# Reshaping a minibinder against crystal protein ET79

The target is crystal protein ET79 from Actinoplanes, or possibly one domain of it. The site lies mostly on its strands, where exposed leucine and tyrosine side chains sit among polar and charged ones.

Target sequence: MNLPTLRASQLRAAGAAALTIGTLAAGVPSAAFAAPSSPGDYTTKVVVKNRTSYELTLKHSQVIDGEWTQDPPYTISANGVGRMATASTEDEGGTGGTVTYSSDYGDVVIYWNDPDTYTDNEFTCDPPSGWTCLTQGSPDGQHPKMNVDIYE

Starting binder sequence: VSDDDDPAIRDQLDLPLSPEELAAILDYLRRGREFYQRYLKAAGIPLAVAQRAYEAPVIAYLRARRAQ

Computed backbone of the complex, before any changes:
Amino acid sequence: MNLPTLRASQLRAAGAAALTIGTLAAGVPSAAFAAPSSPGDYTTKVVVKNRTSYELTLKHSQVIDGEWTQDPPYTISANGVGRMATASTEDEGGTGGTVTYSSDYGDVVIYWNDPDTYTDNEFTCDPPSGWTCLTQGSPDGQHPKMNVDIYE
Amino acid sequence: VSDDDDPAIRDQLDLPLSPEELAAILDYLRRGREFYQRYLKAAGIPLAVAQRAYEAPVIAYLRARRAQ
């Protein structure tokens, strides 16, 4: 079984999703009268799989755009799962947020952004030194799910 | 468990991976993150950009594995 040995930069050519027609009118970058956002037009579900042997405790949570539709759990047990979600509101097109979970080895900072503009969805996981994450989520679309796997 | 099977999520790590496969994937991800922390972060490369770049080969591998 071979892992790909390609450098990560070689796989960025998938940016063609930037050409998908959004609500900003076919290729015109003007948002002078962009359609009002309806509540829930943009949603992001976040699933955090704690694949470490340590309990994670919520240290900080913040909605950047939109509102919580599922509050982050206070605790994610060792080998457990935490679920949270945000959605756009009428006043906040797009949605995004961040959570910080603490452990004895440092903080895990998780961030998502599902913008109402013509830019890719973003998902990151910044774990403590020595730990690693894998994040998965569609770079396009209005209703992505972000899957985060945290490894010690 | 049922959320892990949501068809709208591209979660490829739920495949039945051998211990050797998983260890290799984790080693790859760890090295990509160490490179980011050592070189790219100080150079001002956003985490979102770096992380997508070093995770992409793992995601491609898992996608190919699922298609077998």
């Amino acid at each position: 079984m071979n892992l790909p040995t390609l450098r990560a930069s070689q796989l960025r050519a998938a940016g063609a999703a930037a050409l998908t027609i959004g609500t900003l009118a076919a290729g015109v970058p003007s948002a002078a009268f962009a359609a009002p956002s309806s509540p829930g037009d943009y949603t992001t579900k976040v699933v955090v799989k704690n694949r470490t042997s340590y309990e994670l405790t919520l240290k900080h949570s913040q909605v950047i755009d939109g509102e919580w539709t599922q509050d982050p759990p206070y605790t994610i047990s060792a080998n457990g799962v935490g679920r949270m979600a945000t959605a756009s509101t009428e006043d906040e097109g797009g949605t995004g947020g961040t959570v910080t979970y603490s452990s004895d080895y440092g903080d895990v900072v998780i961030y998502w952004n599902d913008p109402d503009t013509y830019t890719d969805n973003e998902f990151t996981c910044d774990p403590p030194s020595g730990w690693t994450c894998l994040t998965q989520g569609s770079p396009d679309g209005q209703h992505p799910k972000m899957n985060v796997d945290i490894y010690e | 468990v049922s959320d892990d099977d949501d068809p709208a999520i591209r979660d490829q790590l739920d495949l039945p991976l051998s211990p050797e496969e998983l260890a290799a994937i984790l080693d790859y991800l760890r090295r990509g993150r160490e490179f980011y922390q050592r070189y790219l972060k100080a150079a001002g490369i956003p985490l979102a950009v770096a992380q997508r770049a070093y995770e992409a080969p793992v995601i491609a591998y898992l996608r190919a594995r699922r298609a077998q």

The 68-residue binder begins with an acidic loop that meets target Lys49, Arg51, Arg83 and Lys145. Helix 1 rests on target Tyr151, Leu134 and Pro127, while helix 2 runs past target Glu122, Thr124, Leu134 and Thr135.

Each trial makes one or two replacements in the incumbent, the best binder so far, and is judged against it. All structures and binding effects here are computed estimates that only experiments could confirm.

## The acidic loop and helix 1

Trial 1. Asp3Trp probably leaves the binder holding the target far less tightly. Binder Asp3 lies against target Arg83 and forms a salt bridge with it, whereas the variant has no reliable placement. Tryptophan can stack on arginine, but here it seems a poor substitute for a charge pair. The starting design stays.

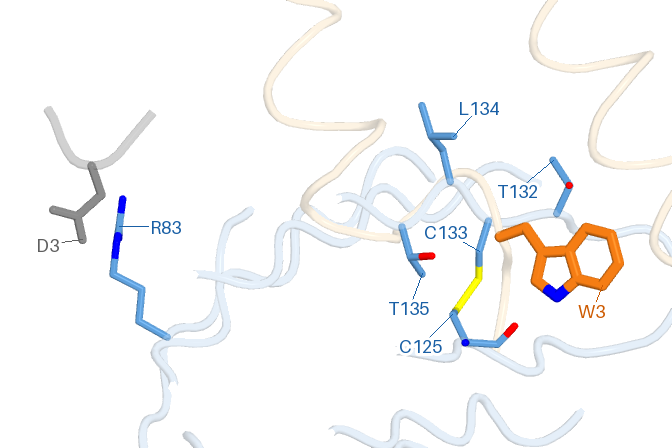
Asp3Trp laid onto the earlier pose, with the old side chain gray, the new one orange and target residues, including Arg83 and Leu134, blue. These views use one predicted model apiece and draw its polar contacts as dashes; the text goes by what most predictions agree on, which may be fewer bonds.

Trial 2. Ile9Phe + Arg33His is expected to improve binding. In the binder's loop, Ile9 rests on target Lys145, while Phe9 only grazes target Asn147. On helix 1, histidine trades arginine's salt bridge to target Asp126 for a hydrogen bond and still lies against target Pro127.

The binder shifts, separating its Asp14 from target Lys49 and its Gln51 from target Thr124. A compact polar ring may suit the spot beside the proline, but the contacts do not clearly explain the gain, and neither replacement is tested alone. Both enter the incumbent.

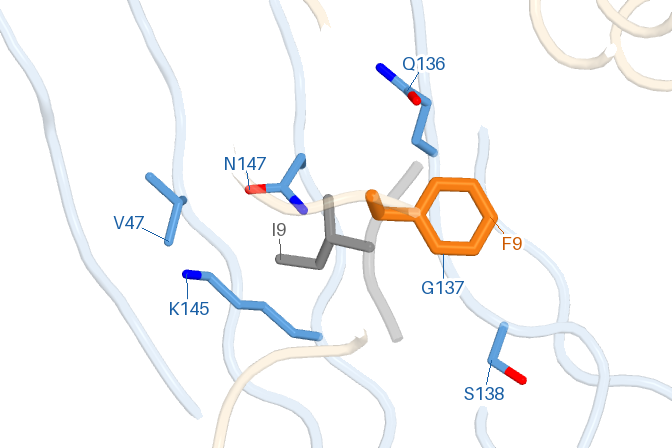
Ile9Phe near target Gln136, Lys145 and Asn147.

Trial 3. Variant Leu13Asp behaves in the model as an improved binder. Loop residue Leu13 touches target Leu134, Asp149 and Tyr151, but the aspartate finds no lasting partner. The pose moves, and binder Ile25 and Tyr61 lose contact with the target's N-terminus. These losses do not account for the benefit, though a water-friendly side chain may let the loop settle differently. Asp13 is carried forward.

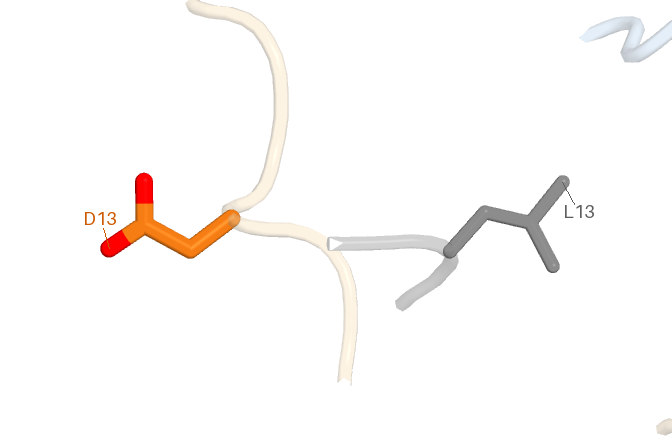
Leu13Asp, with the old binder laid onto the new pose and no target residue near enough to draw.

Trial 4. Probably, Gln12Tyr + Pro46Tyr leaves binding much looser. Binder Gln12 brushes target Lys49 and Asn147, and Pro46, in the loop between the helices, has no stable contact. With the two tyrosines, no dependable pose emerges. Losing proline's rigidity could disturb the turn, or added bulk could crowd the acidic loop. Neither is kept.

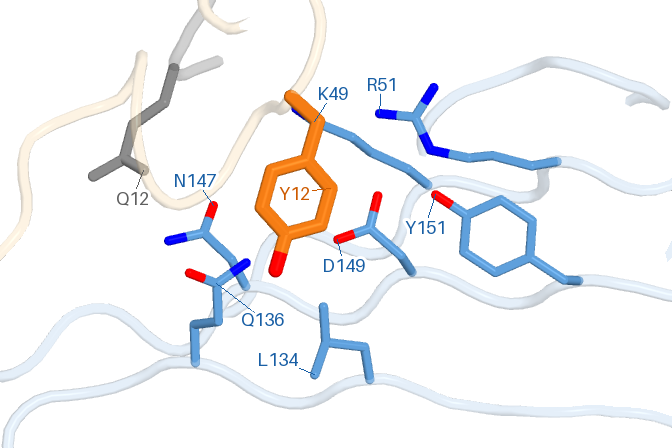
Gln12Tyr overlaid on the earlier pose, near target Lys49, Asn147 and Asp149.

## Helix 2 and its surroundings

Trial 5. Val49Arg + Ala53Ser is expected to weaken binding greatly. Neither helix 2 position steadily touches the target in the incumbent, yet the variant cannot be placed with confidence. No lost contact explains this. Serine favors helices less than alanine does, so an effect on the binder's own structure is possible. The incumbent stands.

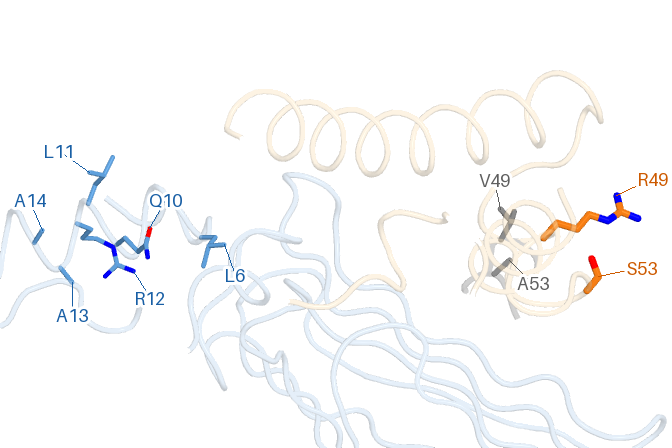
Val49Arg + Ala53Ser beside target Leu6, Gln10, Leu11 and Arg12.

Trial 6. Variant Tyr28Ile + Val58Asp is modelled as a severely compromised binder. Tyr28 on helix 1 has no regular target partner, while Val58 on helix 2 sits on target Leu134. The variant's pose is uncertain. Pressing a carboxylate against leucine would cost it water without supplying a countercharge, a plausible cause, although the helix 1 replacement may contribute. Both are dropped.

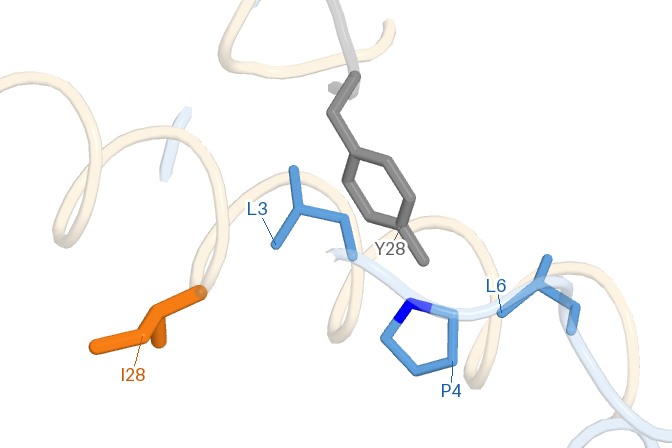
Tyr28Ile superposed on the earlier pose, near target Leu3, Pro4 and Leu6.

Trial 7. Val58Ile + Arg66Val probably leaves the binder far less tightly bound. In a shifted pose, binder residue 58 moves from target Leu134 to target Leu3. Further along helix 2, valine cannot make Arg66's hydrogen bond to target Gln136. Binder Gln51 regains target Thr124, apparently too little compensation. Either loss could matter, and the pair is set aside.

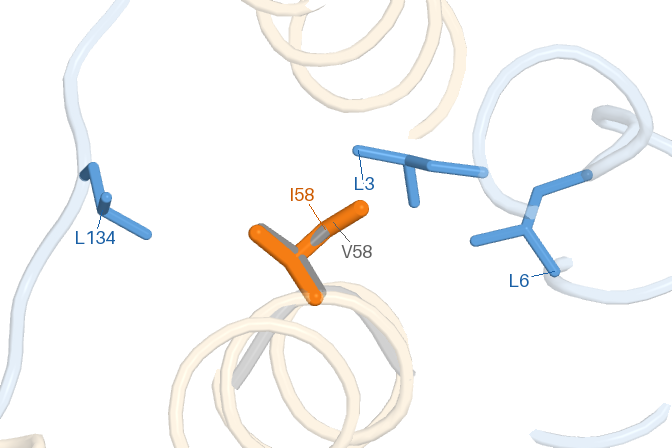
Val58Ile with target Leu3, Leu6 and Leu134, the old binder laid onto the new pose.

Trial 8. Asp14Tyr + Ala48Lys is expected to weaken binding sharply. In the incumbent, loop residue Asp14 forms salt bridges with target Lys49 and Arg51. As the pose shifts, tyrosine instead lies across target Lys49, Asn147 and Asp149, hydrogen bonding to the last. On helix 2, Ala48 skims target Glu122 and Thr124, whereas lysine makes a salt bridge to Glu122. The lost loop charge may outweigh these new contacts, and the incumbent is unchanged.

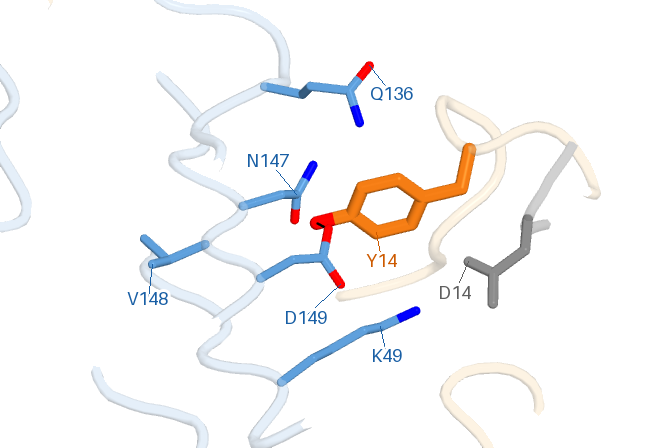
Asp14Tyr against target Lys49, Asn147 and Asp149, the old binder overlaid on the new pose.

Trial 9. Variant Arg52Tyr + Pro57Lys behaves as a much poorer binder in the prediction. Binder Arg52 pairs with target Asp120 in the starting design, but in the incumbent neither it nor Pro57 holds a target contact. The variant has no trustworthy pose, which the contacts leave unexplained. Perhaps removing proline alters the shape of helix 2. Neither replacement advances.

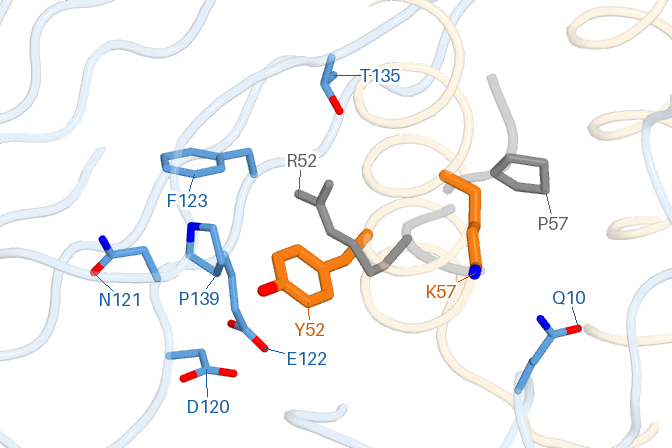
Arg52Tyr + Pro57Lys laid onto the earlier pose, near target Asp120, Asn121 and Phe123.

Trial 10. Probably, Arg52Pro + Ala53Pro loosens binding a great deal. No steady contact is removed, yet the variant lacks a well-defined position on the target. Proline has no backbone amide hydrogen, so two in a row likely break helix 2 between the contacting residues Gln51 and Glu55. The incumbent remains.

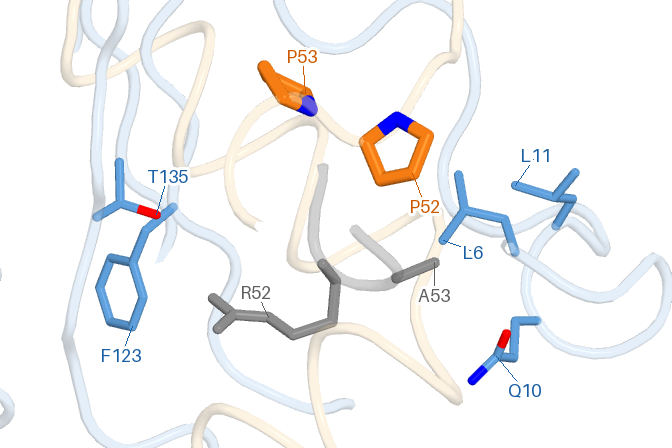
Arg52Pro + Ala53Pro on the earlier pose, with target Gln10, Phe123 and Thr135.

Trial 11. Gln51Val + Tyr54Val is expected to weaken binding severely. Binder Gln51 hydrogen bonds to the backbone of target Cys125, while Tyr54 has no persistent partner. The variant yields no convincing complex. Valine's side chain cannot supply that bond, and two beta-branched residues may also destabilize the helix. Both are discarded.

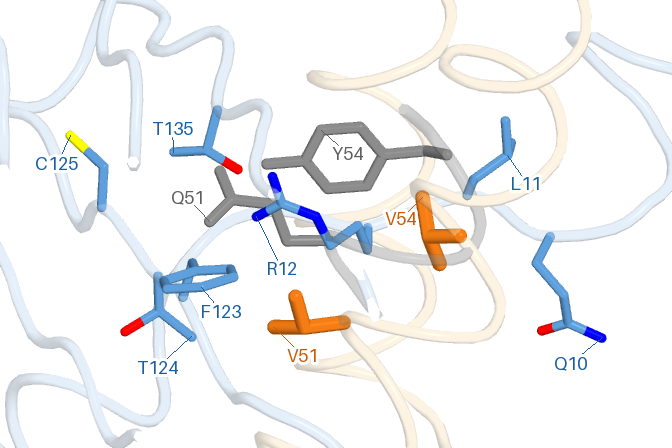
Gln51Val + Tyr54Val near target Phe123, Thr124 and Cys125.

Trial 12. Variant His33Tyr + Leu47Lys is computed to be a heavily compromised binder. On helix 1, tyrosine keeps histidine's contact with target Pro127 but loses the hydrogen bond to target Asp126. On helix 2, lysine lies on target Thr124 and Asp126 as leucine does, and adds a salt bridge to the aspartate.

The pose shifts, bringing binder Leu26 onto target Thr132 and binder Gln51 onto target Thr124. The extra contacts may fail to repay the lost bond or the cost of partly burying a charge. The incumbent keeps His33 and Leu47.

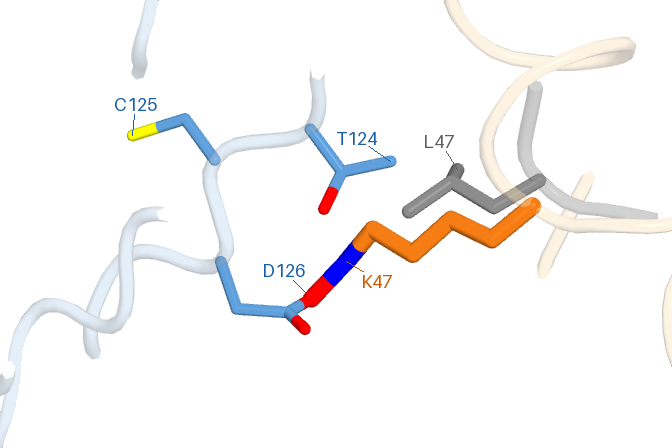
Leu47Lys at target Thr124, Cys125 and Asp126, the old binder laid onto the new pose.

## The loops and the interface rim

Trial 13. Ile45Val probably leaves the binder holding the target about as tightly. Neither side chain makes a lasting target contact from the loop between the helices. Trimming one carbon while keeping a branched hydrophobic residue appears harmless, but brings no clear advantage, so Ile45 stays.

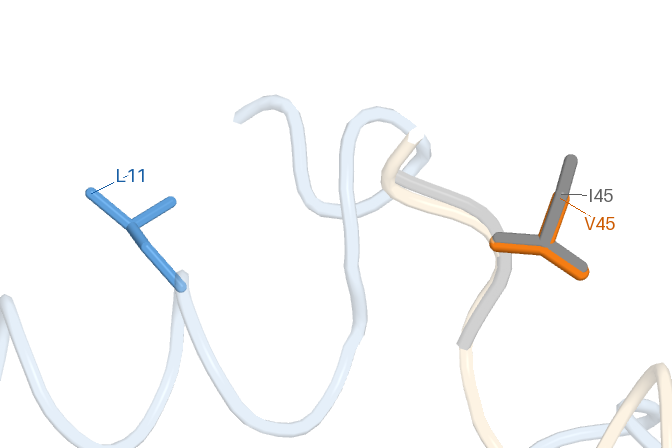
Ile45Val with target Leu11.

Trial 14. Arg10Asp + Ala50Trp is expected to leave binding roughly as is. Neither original residue engages the target steadily. In a shifted pose, loop residue Asp10 forms salt bridges with target Lys49 and Arg83, and Trp50 on helix 2 grazes target Leu11. Binder Arg30 also reaches target Thr132 and the backbone of target Glu152. However, binder Asp13 now approaches target Asp149, and repulsion between them may offset the gains. The pair is not adopted.

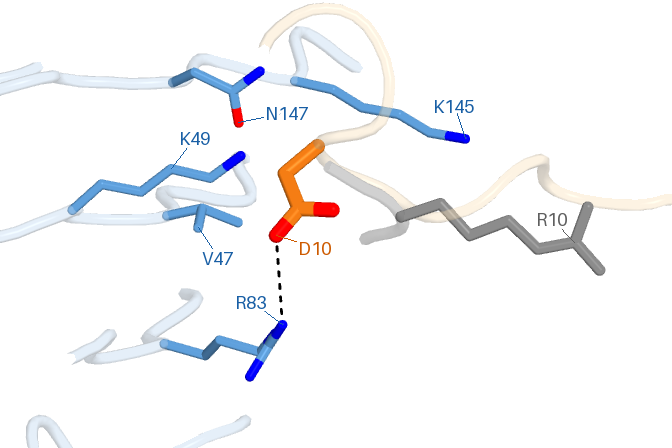
Arg10Asp among target Lys49, Arg83 and Lys145.

Trial 15. Variant Leu26Tyr behaves in the model as a weaker binder. Both side chains reach target Tyr151 from helix 1, but with tyrosine the pose moves and binder Leu22 loses that ring. Binder Leu29 gains a backbone hydrogen bond to target Thr132. Two leucines seem to fit the target tyrosine better than one bulkier aromatic residue, and Leu26 is retained.

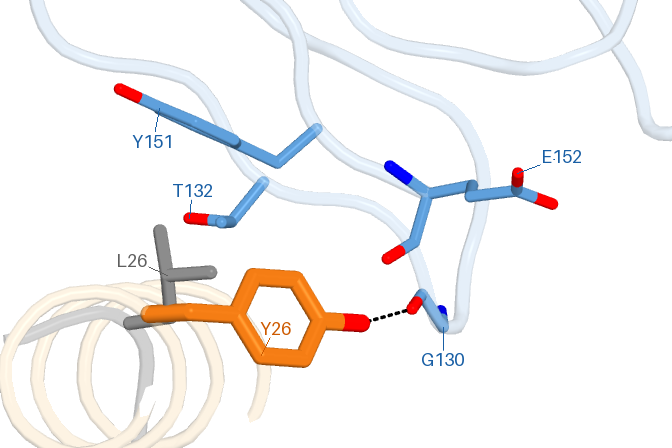
Leu26Tyr beside target Thr132 and Tyr151.

Trial 16. Probably, Pro46Leu leaves the binder much less tightly attached. Binder Pro46 has no steady target partner, yet replacing it alone is enough to lose a reliable pose. Together with trial 4, this suggests that proline shapes the turn that positions the helices. It stays in the incumbent.

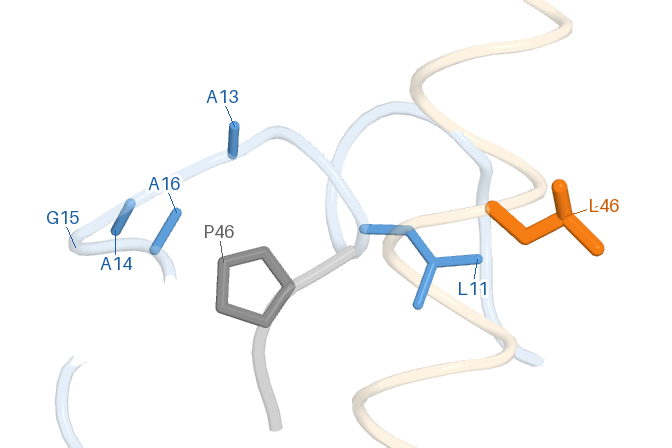
Pro46Leu overlaid on the earlier pose, near target Leu11, Ala13 and Ala14.

Trial 17. Phe9Ala + Asp14Trp is expected to weaken binding. In the incumbent's pose, binder Phe9 rests on target Lys45, Val47 and Arg83, and alanine holds none of them. The binder shifts, and Trp14 only brushes target Gln136 and Asp149, in place of aspartate's salt bridges to target Lys49 and Arg51. The loop gives up both packing and charge pairing, and either could be responsible. Neither replacement is kept.

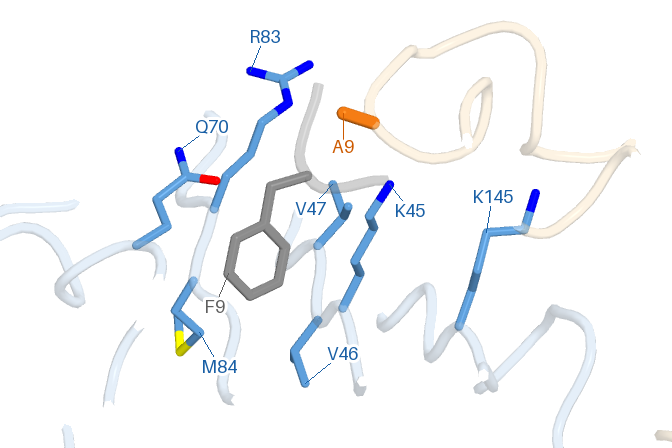
Phe9Ala near target Lys45, Val47 and Arg83.

Trial 18. Variant Arg10Val + Leu40Gly is predicted to be a greatly improved binder. Where loop residue Arg10 has no stable contact, Val10 makes a backbone hydrogen bond to target Gln136. Position 40 on helix 1 has no steady partner before or after. In the new pose, binder Phe9 settles on target Asn147, binder Gln12 hydrogen bonds to target Asp149, and binder Arg30 meets target Thr132.

Valine's preference for an extended backbone may help the loop lie along the target's strands, although glycine could also let helix 1 adjust. Their effects cannot be separated, and both are carried forward.

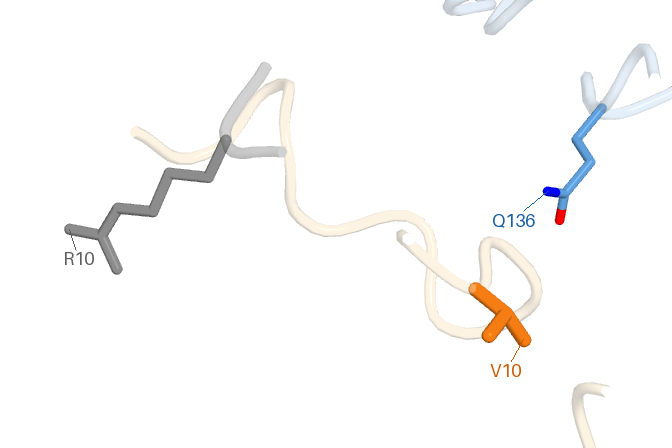
Arg10Val beside target Gln136, the old binder laid onto the new pose.

## The whole interface

The best design overall carries Ile9Phe + Arg10Val + Leu13Asp + Arg33His + Leu40Gly and is predicted to bind far better than the starting one.

Final binder sequence: VSDDDDPAFVDQDDLPLSPEELAAILDYLRRGHEFYQRYGKAAGIPLAVAQRAYEAPVIAYLRARRAQ

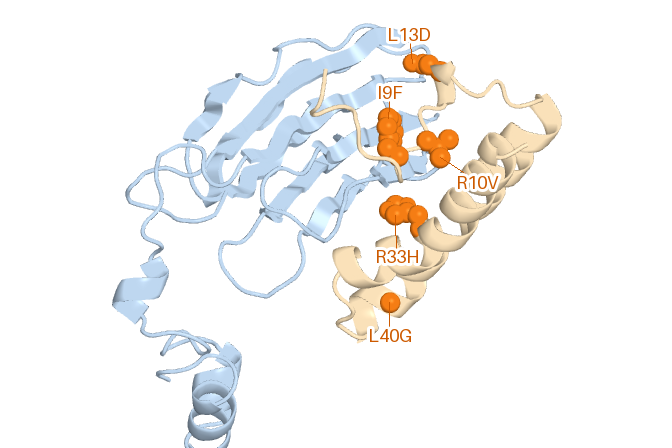
The final complex, with the target pale blue, the binder pale orange and side chains that differ from the start as orange spheres.

The predictions favor a center of moderately sized aliphatic side chains: binder Leu22 and Leu26 on target Tyr151, binder Leu29, Val58 and Ile59 on target Leu134, and binder Leu47 on target Thr124 and Asp126. Beside them belong hydrogen-bonding side chains, with binder His33, Gln51 and Glu55 reaching target Asp126, the Cys125 backbone and Thr135, respectively.

In the loop, they favor acids facing the target's basic residues. In the final pose, binder Asp4 pairs with target Lys145, binder Asp11 with target Lys49, and binder Asp13 takes over from Asp14 at target Lys49 and Arg51. The binder's Phe9 ring, Val10 backbone and Gln12 amide complete the fit over target Gln136, Asn147, Asp149 and Tyr151.

Single replacements argue against tryptophan at binder position 3, tyrosine at 26 and losing Pro46. Paired ones caution, less conclusively, against aromatics at 14, changing Val58 and adding poor helix formers to helix 2. Extra salt bridges do not ensure better predicted binding, and residues that appear to hold the binder's shape deserve care even when they make no target contact.